User: The target is a TIGR02444 family protein from Alphaproteobacteria: MAKPEAKAETKADAKPGLWAFSTDIYERQGVADICLALQDKFGLDVNLLLYGCWRGERLSEPEMAAAMELVANWRDEIVRPLRRLRRLLKPGFPPIPENDLQVFRHRVADVELEAERLQQQVLESVGADTLAPNAAAAAANLATYMRVSEVPLNDRTQALVVALLAAVFPEPS

The starting nanobody, numbered sequentially, is: QVQLVESGGGLVQAGGSLRLSCAASGFTVRAQNMYWYRQAPGKEREWVAAIRFFDGSTEYADSVKGRFTISRDNAKNTVYLQMNSLKPEDTAVYYCYVYLRVRYWGQGTQVTVSA

The predicted pose of the binder on its target:
Amino acid sequence: MAKPEAKAETKADAKPGLWAFSTDIYERQGVADICLALQDKFGLDVNLLLYGCWRGERLSEPEMAAAMELVANWRDEIVRPLRRLRRLLKPGFPPIPENDLQVFRHRVADVELEAERLQQQVLESVGADTLAPNAAAAAANLATYMRVSEVPLNDRTQALVVALLAAVFPEPS
Amino acid sequence: QVQLVESGGGLVQAGGSLRLSCAASGFTVRAQNMYWYRQAPGKEREWVAAIRFFDGSTEYADSVKGRFTISRDNAKNTVYLQMNSLKPEDTAVYYCYVYLRVRYWGQGTQVTVSA
């Protein structure tokens, strides 16, 4: 899976691997809906959104563009076609027997998930910083990602980004 | 080392209920798509239920829709199958399943539904 490759941390608050960070965050209430809204309405990549939150340092525009480029072909040629196939098969595909079809479809879903992990493995391999995820860097990185992606910071996108940051970096209770 | 250990099977009369558990180790269930399959005597293994990693959405084979519910407890790293309104046709060995680069099956738990 997403492995904390070659990183040996001695403290309880050491930086998690990208996949572990992403799966923990995505489980939190509201996060999936926020990420899907940014993806479906504005074309942003959920993996890059989470990558931006995960990096403890600010990324420059060239660094963000490089991360976007690094994953674009894999996402567009592998992940998205697998997702499209999985969705296409959801209602069935007569005359294929329904249970056999759903077994096949679930194999596609498993491969799609593995393709997501591989994408994050690539992103993690080029993220060199050891700083823990933090709200200030994440806010800057999401703004940079949106700017490089030419997605406007309007009332709607700003509200979604603010909500995402609040979910990722909640106030201590 | 990935392990899946099913429990909760048994003998029950038609109309009854059972809850199956699948305790997972060696990986985190919240990070995977998780599945229940079953195999009746002399039949091929068939898919029963799925719970997706991404949004926790659930799907069911037509034969069990409305009667079975898959769920997970991330704190216990466990997946459940609540089986209600059981029928003799539900008699089978039930298996928990995950794909993590290779396929992993649990040992299975027997469910027997008497008329």

Model: All structures and binding changes here are computed predictions, not laboratory measurements.

User: Binder Asn33 in CDR1 hydrogen-bonds to target Asp110 and the Ala109 backbone, while Phe54 in CDR2 rests on target Tyr26. Describe the consequence of Asn33→His with Phe54→Gly.

Model: A predicted improvement, making this mutant the parent sequence. His33 keeps the backbone bond and packs against target Ala109 and Leu113, while Gly54 has no lasting contact. The ring's added packing may outweigh the lost contacts, though neither change is tested alone.

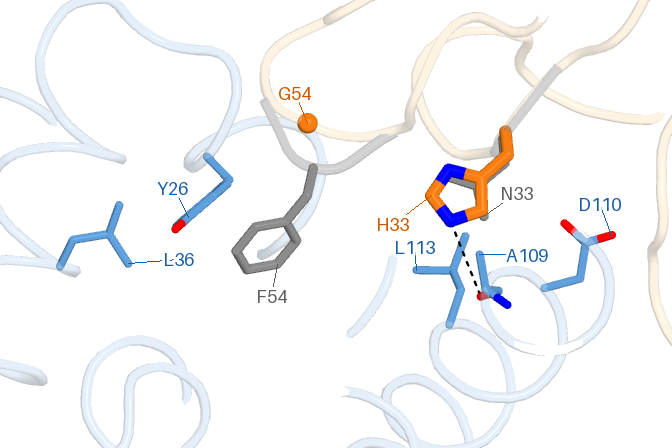
Asn33→His and Phe54→Gly near target Tyr26, Ala109, Asp110 and Leu113, with old side chains gray, new ones orange and target residues blue. In every panel, a dashed line is a polar contact in that particular model; the text goes by what most predictions agree on, which may be fewer bonds.

User: In CDR1, Ala31 touches target Thr23, and Tyr35 packs and hydrogen-bonds with target His106 and Asp110. Characterise the outcome of Ala31→Met with Tyr35→His.

Model: Predicted binding is severely impaired, and no reliable pose emerges. The shorter histidine may not span Tyr35's contacts, but methionine could also be responsible.

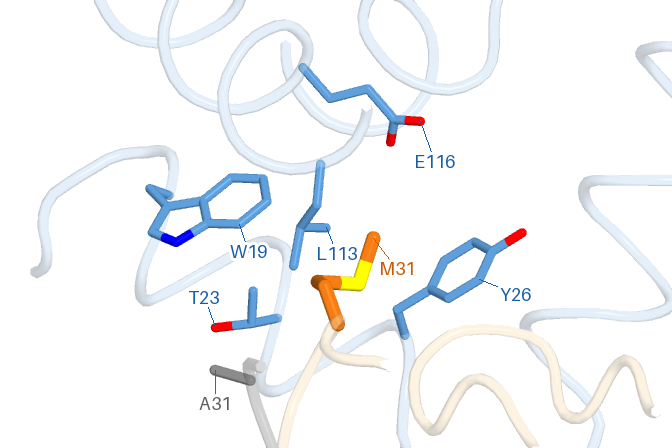
Ala31→Met near target Trp19, Thr23 and Tyr26.

User: Arg101 in CDR3 only grazes target Glu114. Tell me whether Tyr35→Arg with Arg101→His affects binding.

Model: It seems to: predicted binding weakens. Arg35 keeps the His106 contacts and forms a salt bridge with target Asp110, and His101 hydrogen-bonds to Glu114, but binder Tyr37 leaves target Val103. Charge pairing may be a poor substitute for a flat ring at 35.

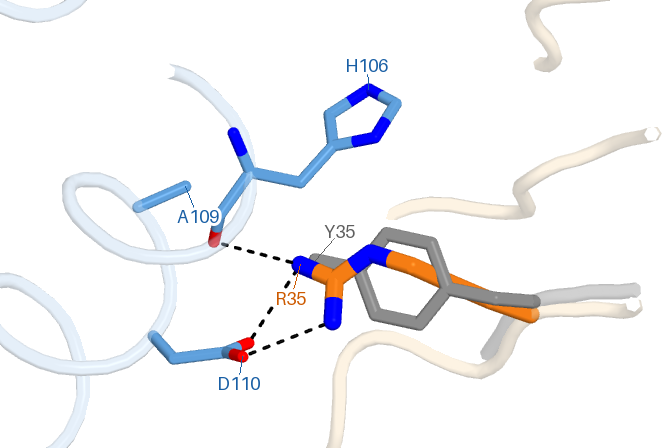
Tyr35→Arg beside target His106, Ala109 and Asp110.

User: In CDR2, Arg52 sits near the like-charged target Arg86, and Phe53 packs against target Thr23 and Leu113. Does binding survive Arg52→Asp with Phe53→Tyr intact?

Model: No, it is predicted to weaken. Asp52 finds no steady partner, and Tyr53 retains only Leu113. Relieving the repulsion apparently does not make up for the lost packing.

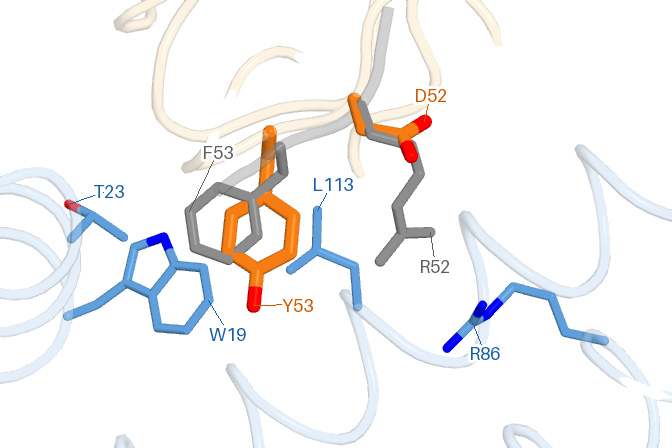
Arg52→Asp and Phe53→Tyr near target Trp19, Thr23, Arg86 and Leu113.

User: Gln32 in CDR1 brushes target Leu113. What follows from Gln32→Tyr with Arg52→Phe?

Model: A predicted improvement, and both changes enter the parent sequence. Tyr32 lightly touches target Trp19, Leu113 and Arg117, while Phe52 packs against target His106. Like aspartate, phenylalanine removes the repulsion, but it also adds a contact, which may explain the difference.

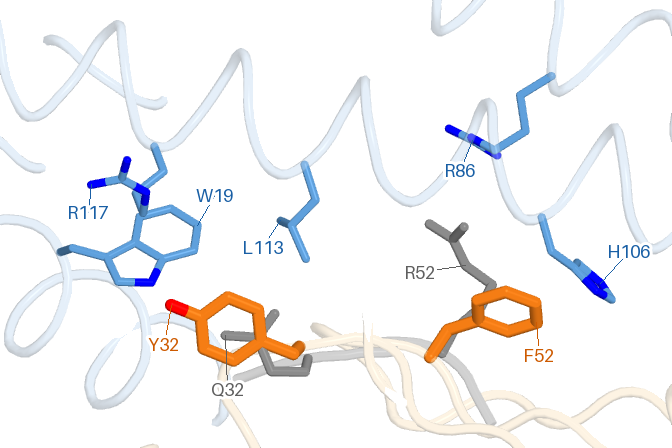
Gln32→Tyr and Arg52→Phe among target Trp19, Arg86, His106, Leu113 and Arg117.

User: His33 now lies against target Ala109, Asp110 and Leu113. Glu59 in CDR2 forms a salt bridge with target Arg105 and a hydrogen bond with His106. Characterise His33→Met with Glu59→Gln.

Model: Modelled binding is greatly impaired, with no dependable pose. Methionine cannot reproduce histidine's hydrogen bond to the target backbone, and glutamine lacks the charge for a salt bridge. Either loss could matter.

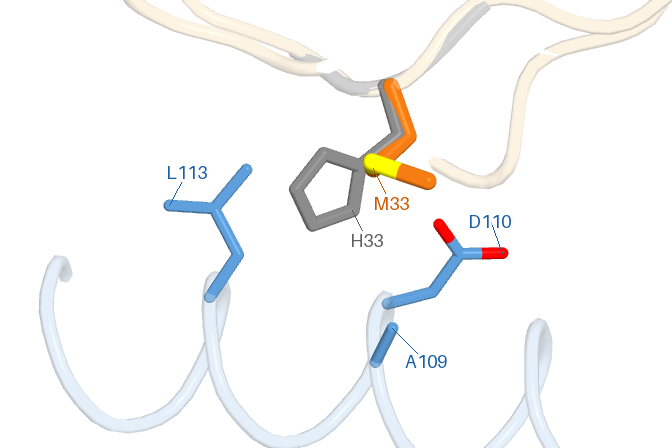
His33→Met overlaid on the parent sequence's pose, near target Ala109, Asp110 and Leu113.

User: Tyr99 in CDR3 packs against target Asp110, as Tyr35 does. Tell me whether Tyr35→Trp with Tyr99→Phe affects binding.

Model: It seems to: predicted binding weakens sharply. Trp35 still packs on target His106 and Asp110 but makes neither hydrogen bond, and Phe99 touches Asp110 and Glu114. Binder Tyr37 again leaves target Val103, suggesting that the larger ring may disturb how the nanobody sits.

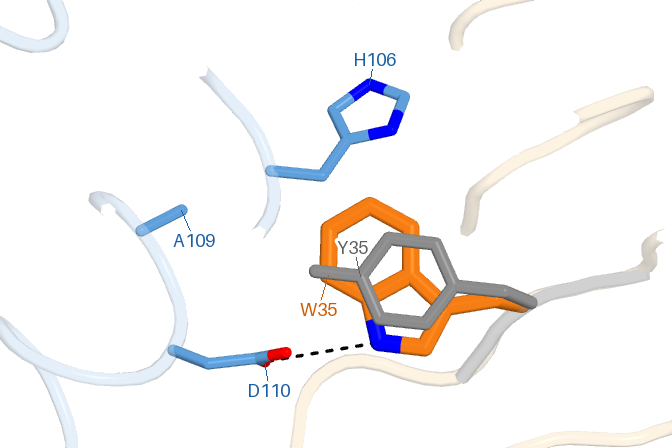
Tyr35→Trp beside target His106, Ala109 and Asp110.

User: Tyr97 in CDR3 makes only slight contact with target Asp110. Does binding survive Tyr97→Phe intact when Glu59→Leu alters the partner of target Arg105?

Model: No, predicted binding falls steeply and the pose becomes uncertain. Leucine offers neither a salt bridge nor a hydrogen bond, a likelier cause than losing a peripheral hydroxyl at 97.

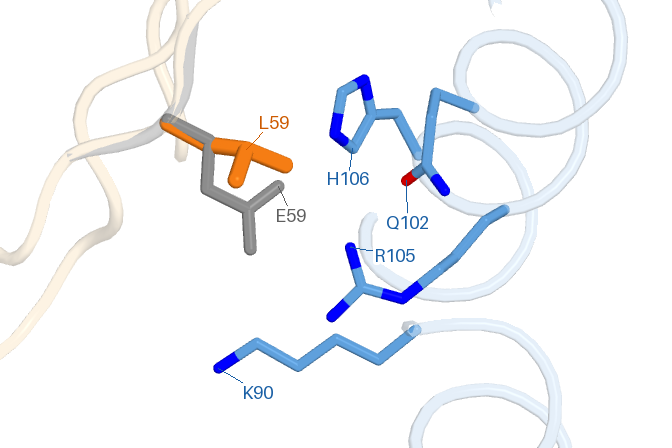
Glu59→Leu overlaid on the parent sequence's pose, near target Gln102, Arg105 and His106.

User: Arg30 in CDR1 forms salt bridges with target Asp24 and Glu27, while Arg101 lies near target Arg117. Describe the consequence of Arg30→Asn with Arg101→Glu.

Model: Essentially none is predicted, so the parent sequence stays. Asn30 hydrogen-bonds to Glu27, and Glu101 turns a repulsion into a salt bridge with Arg117. Loss and gain may cancel, or both positions may matter little.

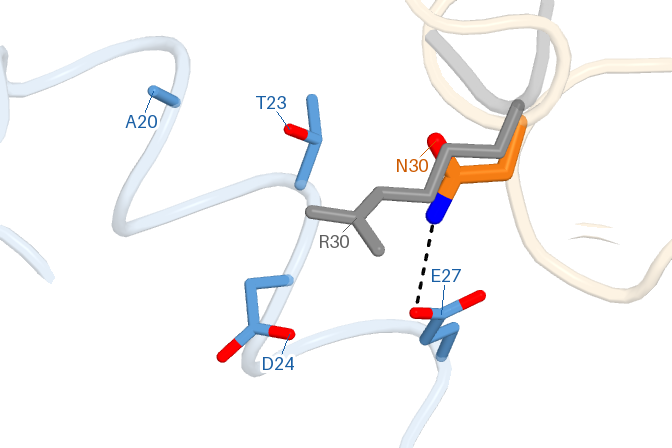
Arg30→Asn near target Thr23, Asp24 and Glu27.

User: Ala50 in CDR2 just reaches target His106, Glu59's hydrogen-bond partner. Characterise Ala50→Leu with Glu59→His.

Model: Predicted binding is heavily impaired, without a credible pose. Histidine gives up the negative charge facing target Arg105, and leucine may crowd His106.

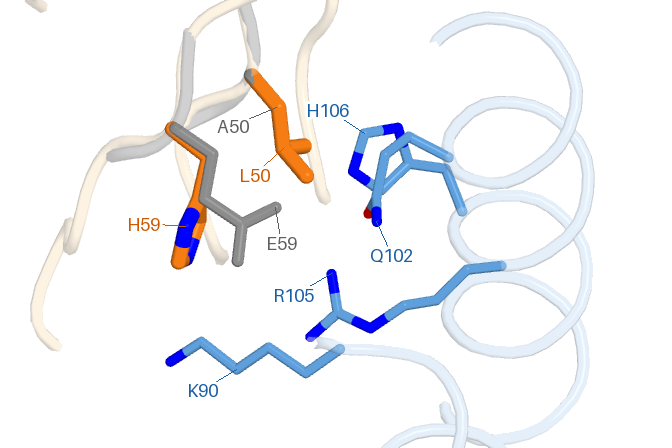
Ala50→Leu and Glu59→His overlaid on the parent sequence's pose, near target Gln102, Arg105 and His106.

User: Tell me whether Tyr35→Phe with Tyr97→Asn, both at tyrosines touching target Asp110, affects binding.

Model: It doesn't appear to in the predictions, and the parent sequence stands. Phe35 keeps its packing on target His106 and Asp110 without the hydrogen bonds, while Asn97 has no stable contact. Ring size and shape seem more important at 35 than the hydroxyl, although a new salt bridge from binder Arg103 to Asp110 may compensate.

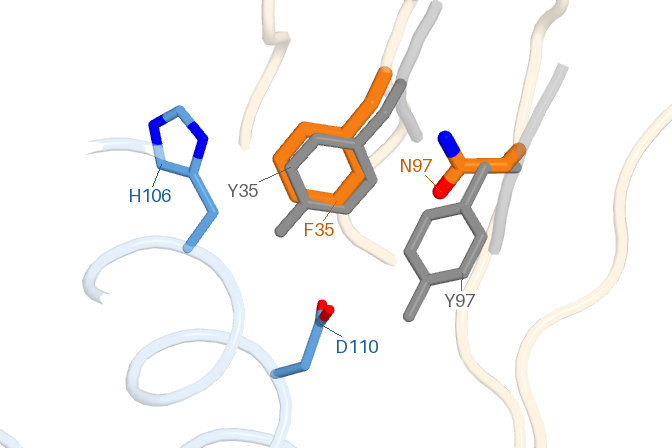
Tyr35→Phe and Tyr97→Asn beside target His106 and Asp110.

User: Does binding survive Arg30→Tyr with Glu59→Gln intact, given that both old residues form salt bridges?

Model: No, it is expected to weaken. Tyr30 packs against target Thr23, Asp24 and Glu27, and Gln59 hydrogen-bonds to target Gln102, Arg105 and His106, while binder Tyr37 loses target Val103. Since an earlier mutant tolerates losing Arg30, the missing charge at 59 is the stronger suspect.

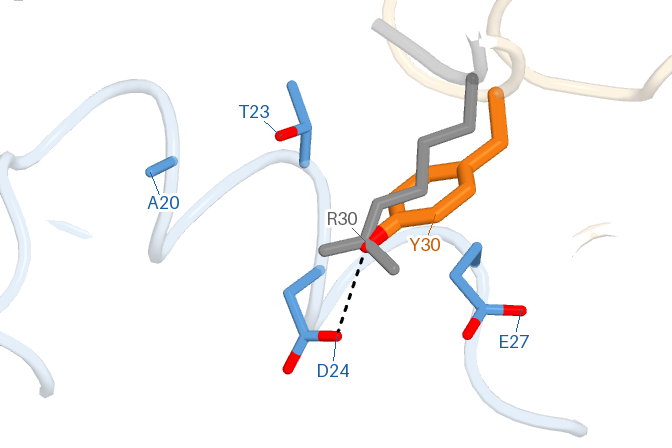
Arg30→Tyr near target Thr23, Asp24 and Glu27.

User: Arg103 in CDR3 sits near the like-charged target Arg107. Describe the consequence of Arg103→His with Glu59→Val and Tyr97→Asn.

Model: A large predicted decline, with no trustworthy pose. Asn97 is tolerated alongside Phe35, so suspicion falls mainly on valine, which cannot pair with target Arg105.

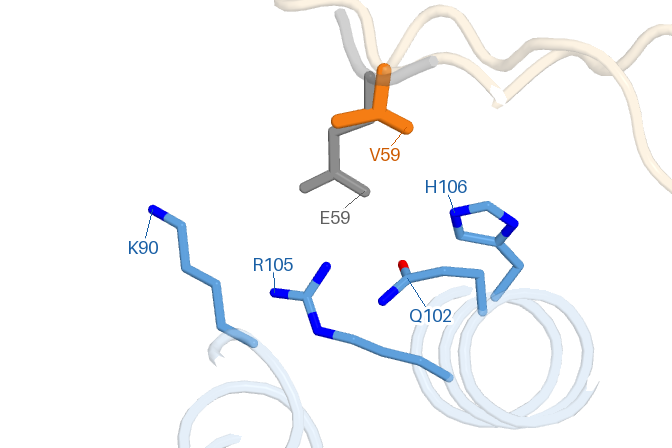
Glu59→Val near target Gln102, Arg105 and His106.

User: Phe53 currently packs against target Trp19, Thr23 and Leu113, and His33 shares that leucine. Characterise His33→Val with Phe53→Trp.

Model: Computed binding is badly impaired, and the nanobody has no well-defined placement. Valine loses the side-chain hydrogen bond to target Ala109, and tryptophan may be too bulky for its site.

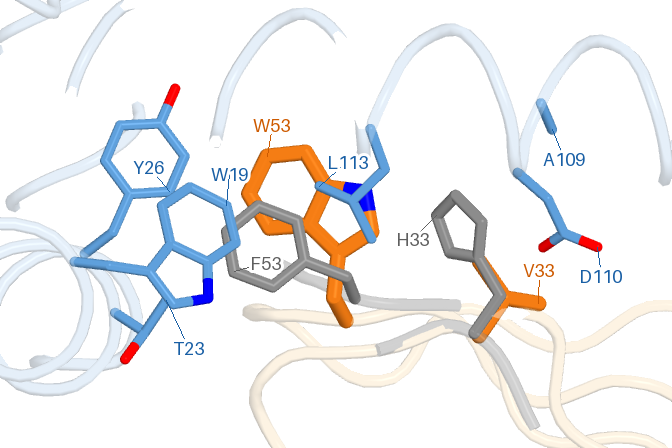
His33→Val and Phe53→Trp overlaid on the parent sequence's pose, near target Trp19, Thr23, Ala109 and Leu113.

User: Tell me whether His33→Leu with Glu59→Gln, at the contacts with target Ala109 and Arg105, affects binding.

Model: It seems to: predicted binding weakens drastically, leaving no reliable pose. Gln59 does less harm in the Tyr30 mutant, which keeps His33, so a purely hydrophobic residue at 33 probably adds to the damage.

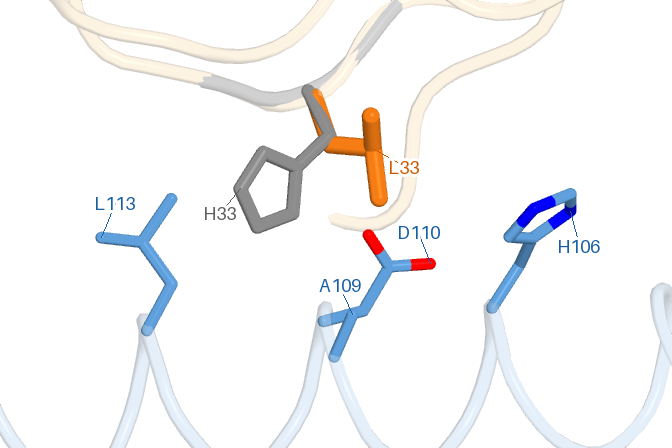
His33→Leu overlaid on the parent sequence's pose, near target Ala109, Asp110 and Leu113.

User: Ala31 touches target Thr23, Phe53 covers target Trp19, Thr23 and Leu113, and Arg101 faces target Arg117. Does binding survive Ala31→Glu, Phe53→Ala and Arg101→Gly intact?

Model: Yes, and it is predicted to improve, so this becomes the parent sequence. Glu31 packs against target Trp19, Ala20 and Thr23, Ala53 keeps Leu113, and Gly101 removes a repulsion without making steady contact. Glu31 may take over surface that Phe53 vacates, but no single change can be credited.

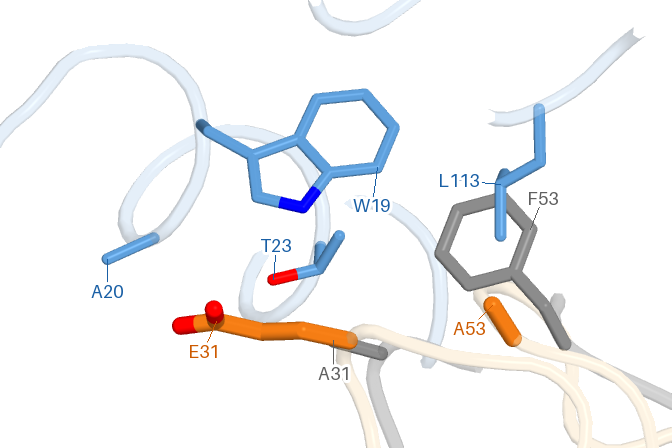
Ala31→Glu and Phe53→Ala near target Trp19, Ala20, Thr23 and Leu113.

User: Asp55 in CDR2 skims target Tyr26, Glu27 and Ala32, and Arg103 remains near target Arg107. Describe the consequence of Glu31→Gln, Asp55→Ser and Arg103→Pro.

Model: Practically none is predicted, and the parent sequence is kept. Gln31 still packs on target Trp19 and Thr23, Ser55 stays peripheral, Pro103 has no steady partner, and binder Arg30 gains a salt bridge with target Glu27. Reach may count for more than charge at 31.

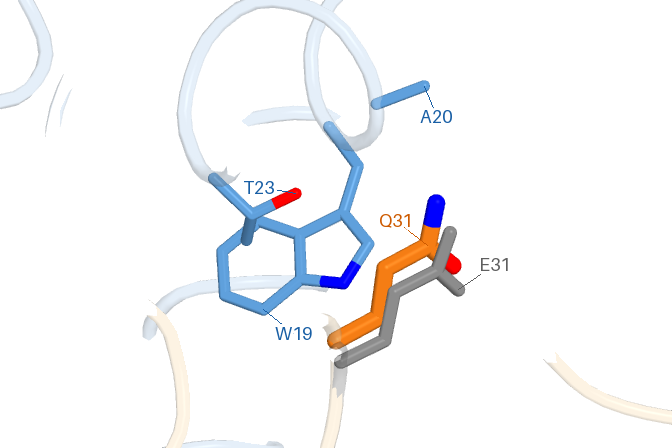
Glu31→Gln near target Trp19, Ala20 and Thr23.

User: Which design is best overall, and what does this target want?

Model: The best carries Ala31→Glu, Gln32→Tyr, Asn33→His, Arg52→Phe, Phe53→Ala, Phe54→Gly and Arg101→Gly. It has a confidently modelled interface and far better predicted binding than the start: QVQLVESGGGLVQAGGSLRLSCAASGFTVREYHMYWYRQAPGKEREWVAAIFAGDGSTEYADSVKGRFTISRDNAKNTVYLQMNSLKPEDTAVYYCYVYLGVRYWGQGTQVTVSA

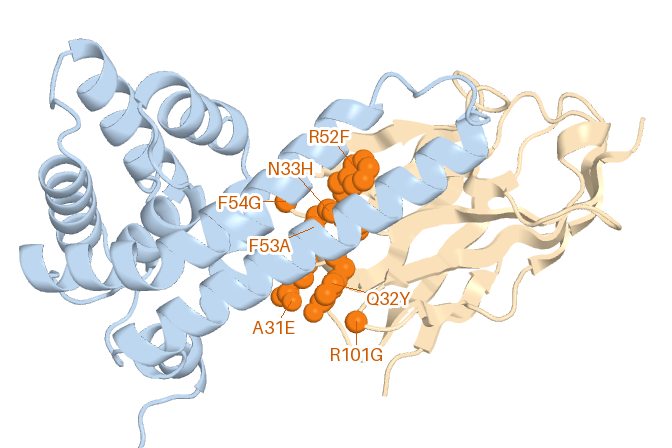
The final complex, with the target pale blue, the binder pale orange and side chains that differ from the start as orange spheres.

The predictions favor a binder that holds the target helix from Gln102 to Leu113. That means a negative charge at binder position 59 for target Arg105, histidine at 33 to pack and hydrogen-bond at target Ala109, and tyrosine or phenylalanine at 35 against target His106 and Asp110. Binder Phe52 adds packing on His106, while the unvaried framework residues Tyr37 and Trp47 cover target Val103, Gln102 and His106.

Near target Trp19 and Thr23, they favor glutamate or glutamine at binder position 31, paired with alanine at 53. Positions 55, 97, 101 and 103 look more forgiving. Although changes are always tested in combination, the predictions argue against removing the charge at 59, putting aliphatic residues at 33, placing histidine, arginine or tryptophan at 35, or enlarging the ring at 53.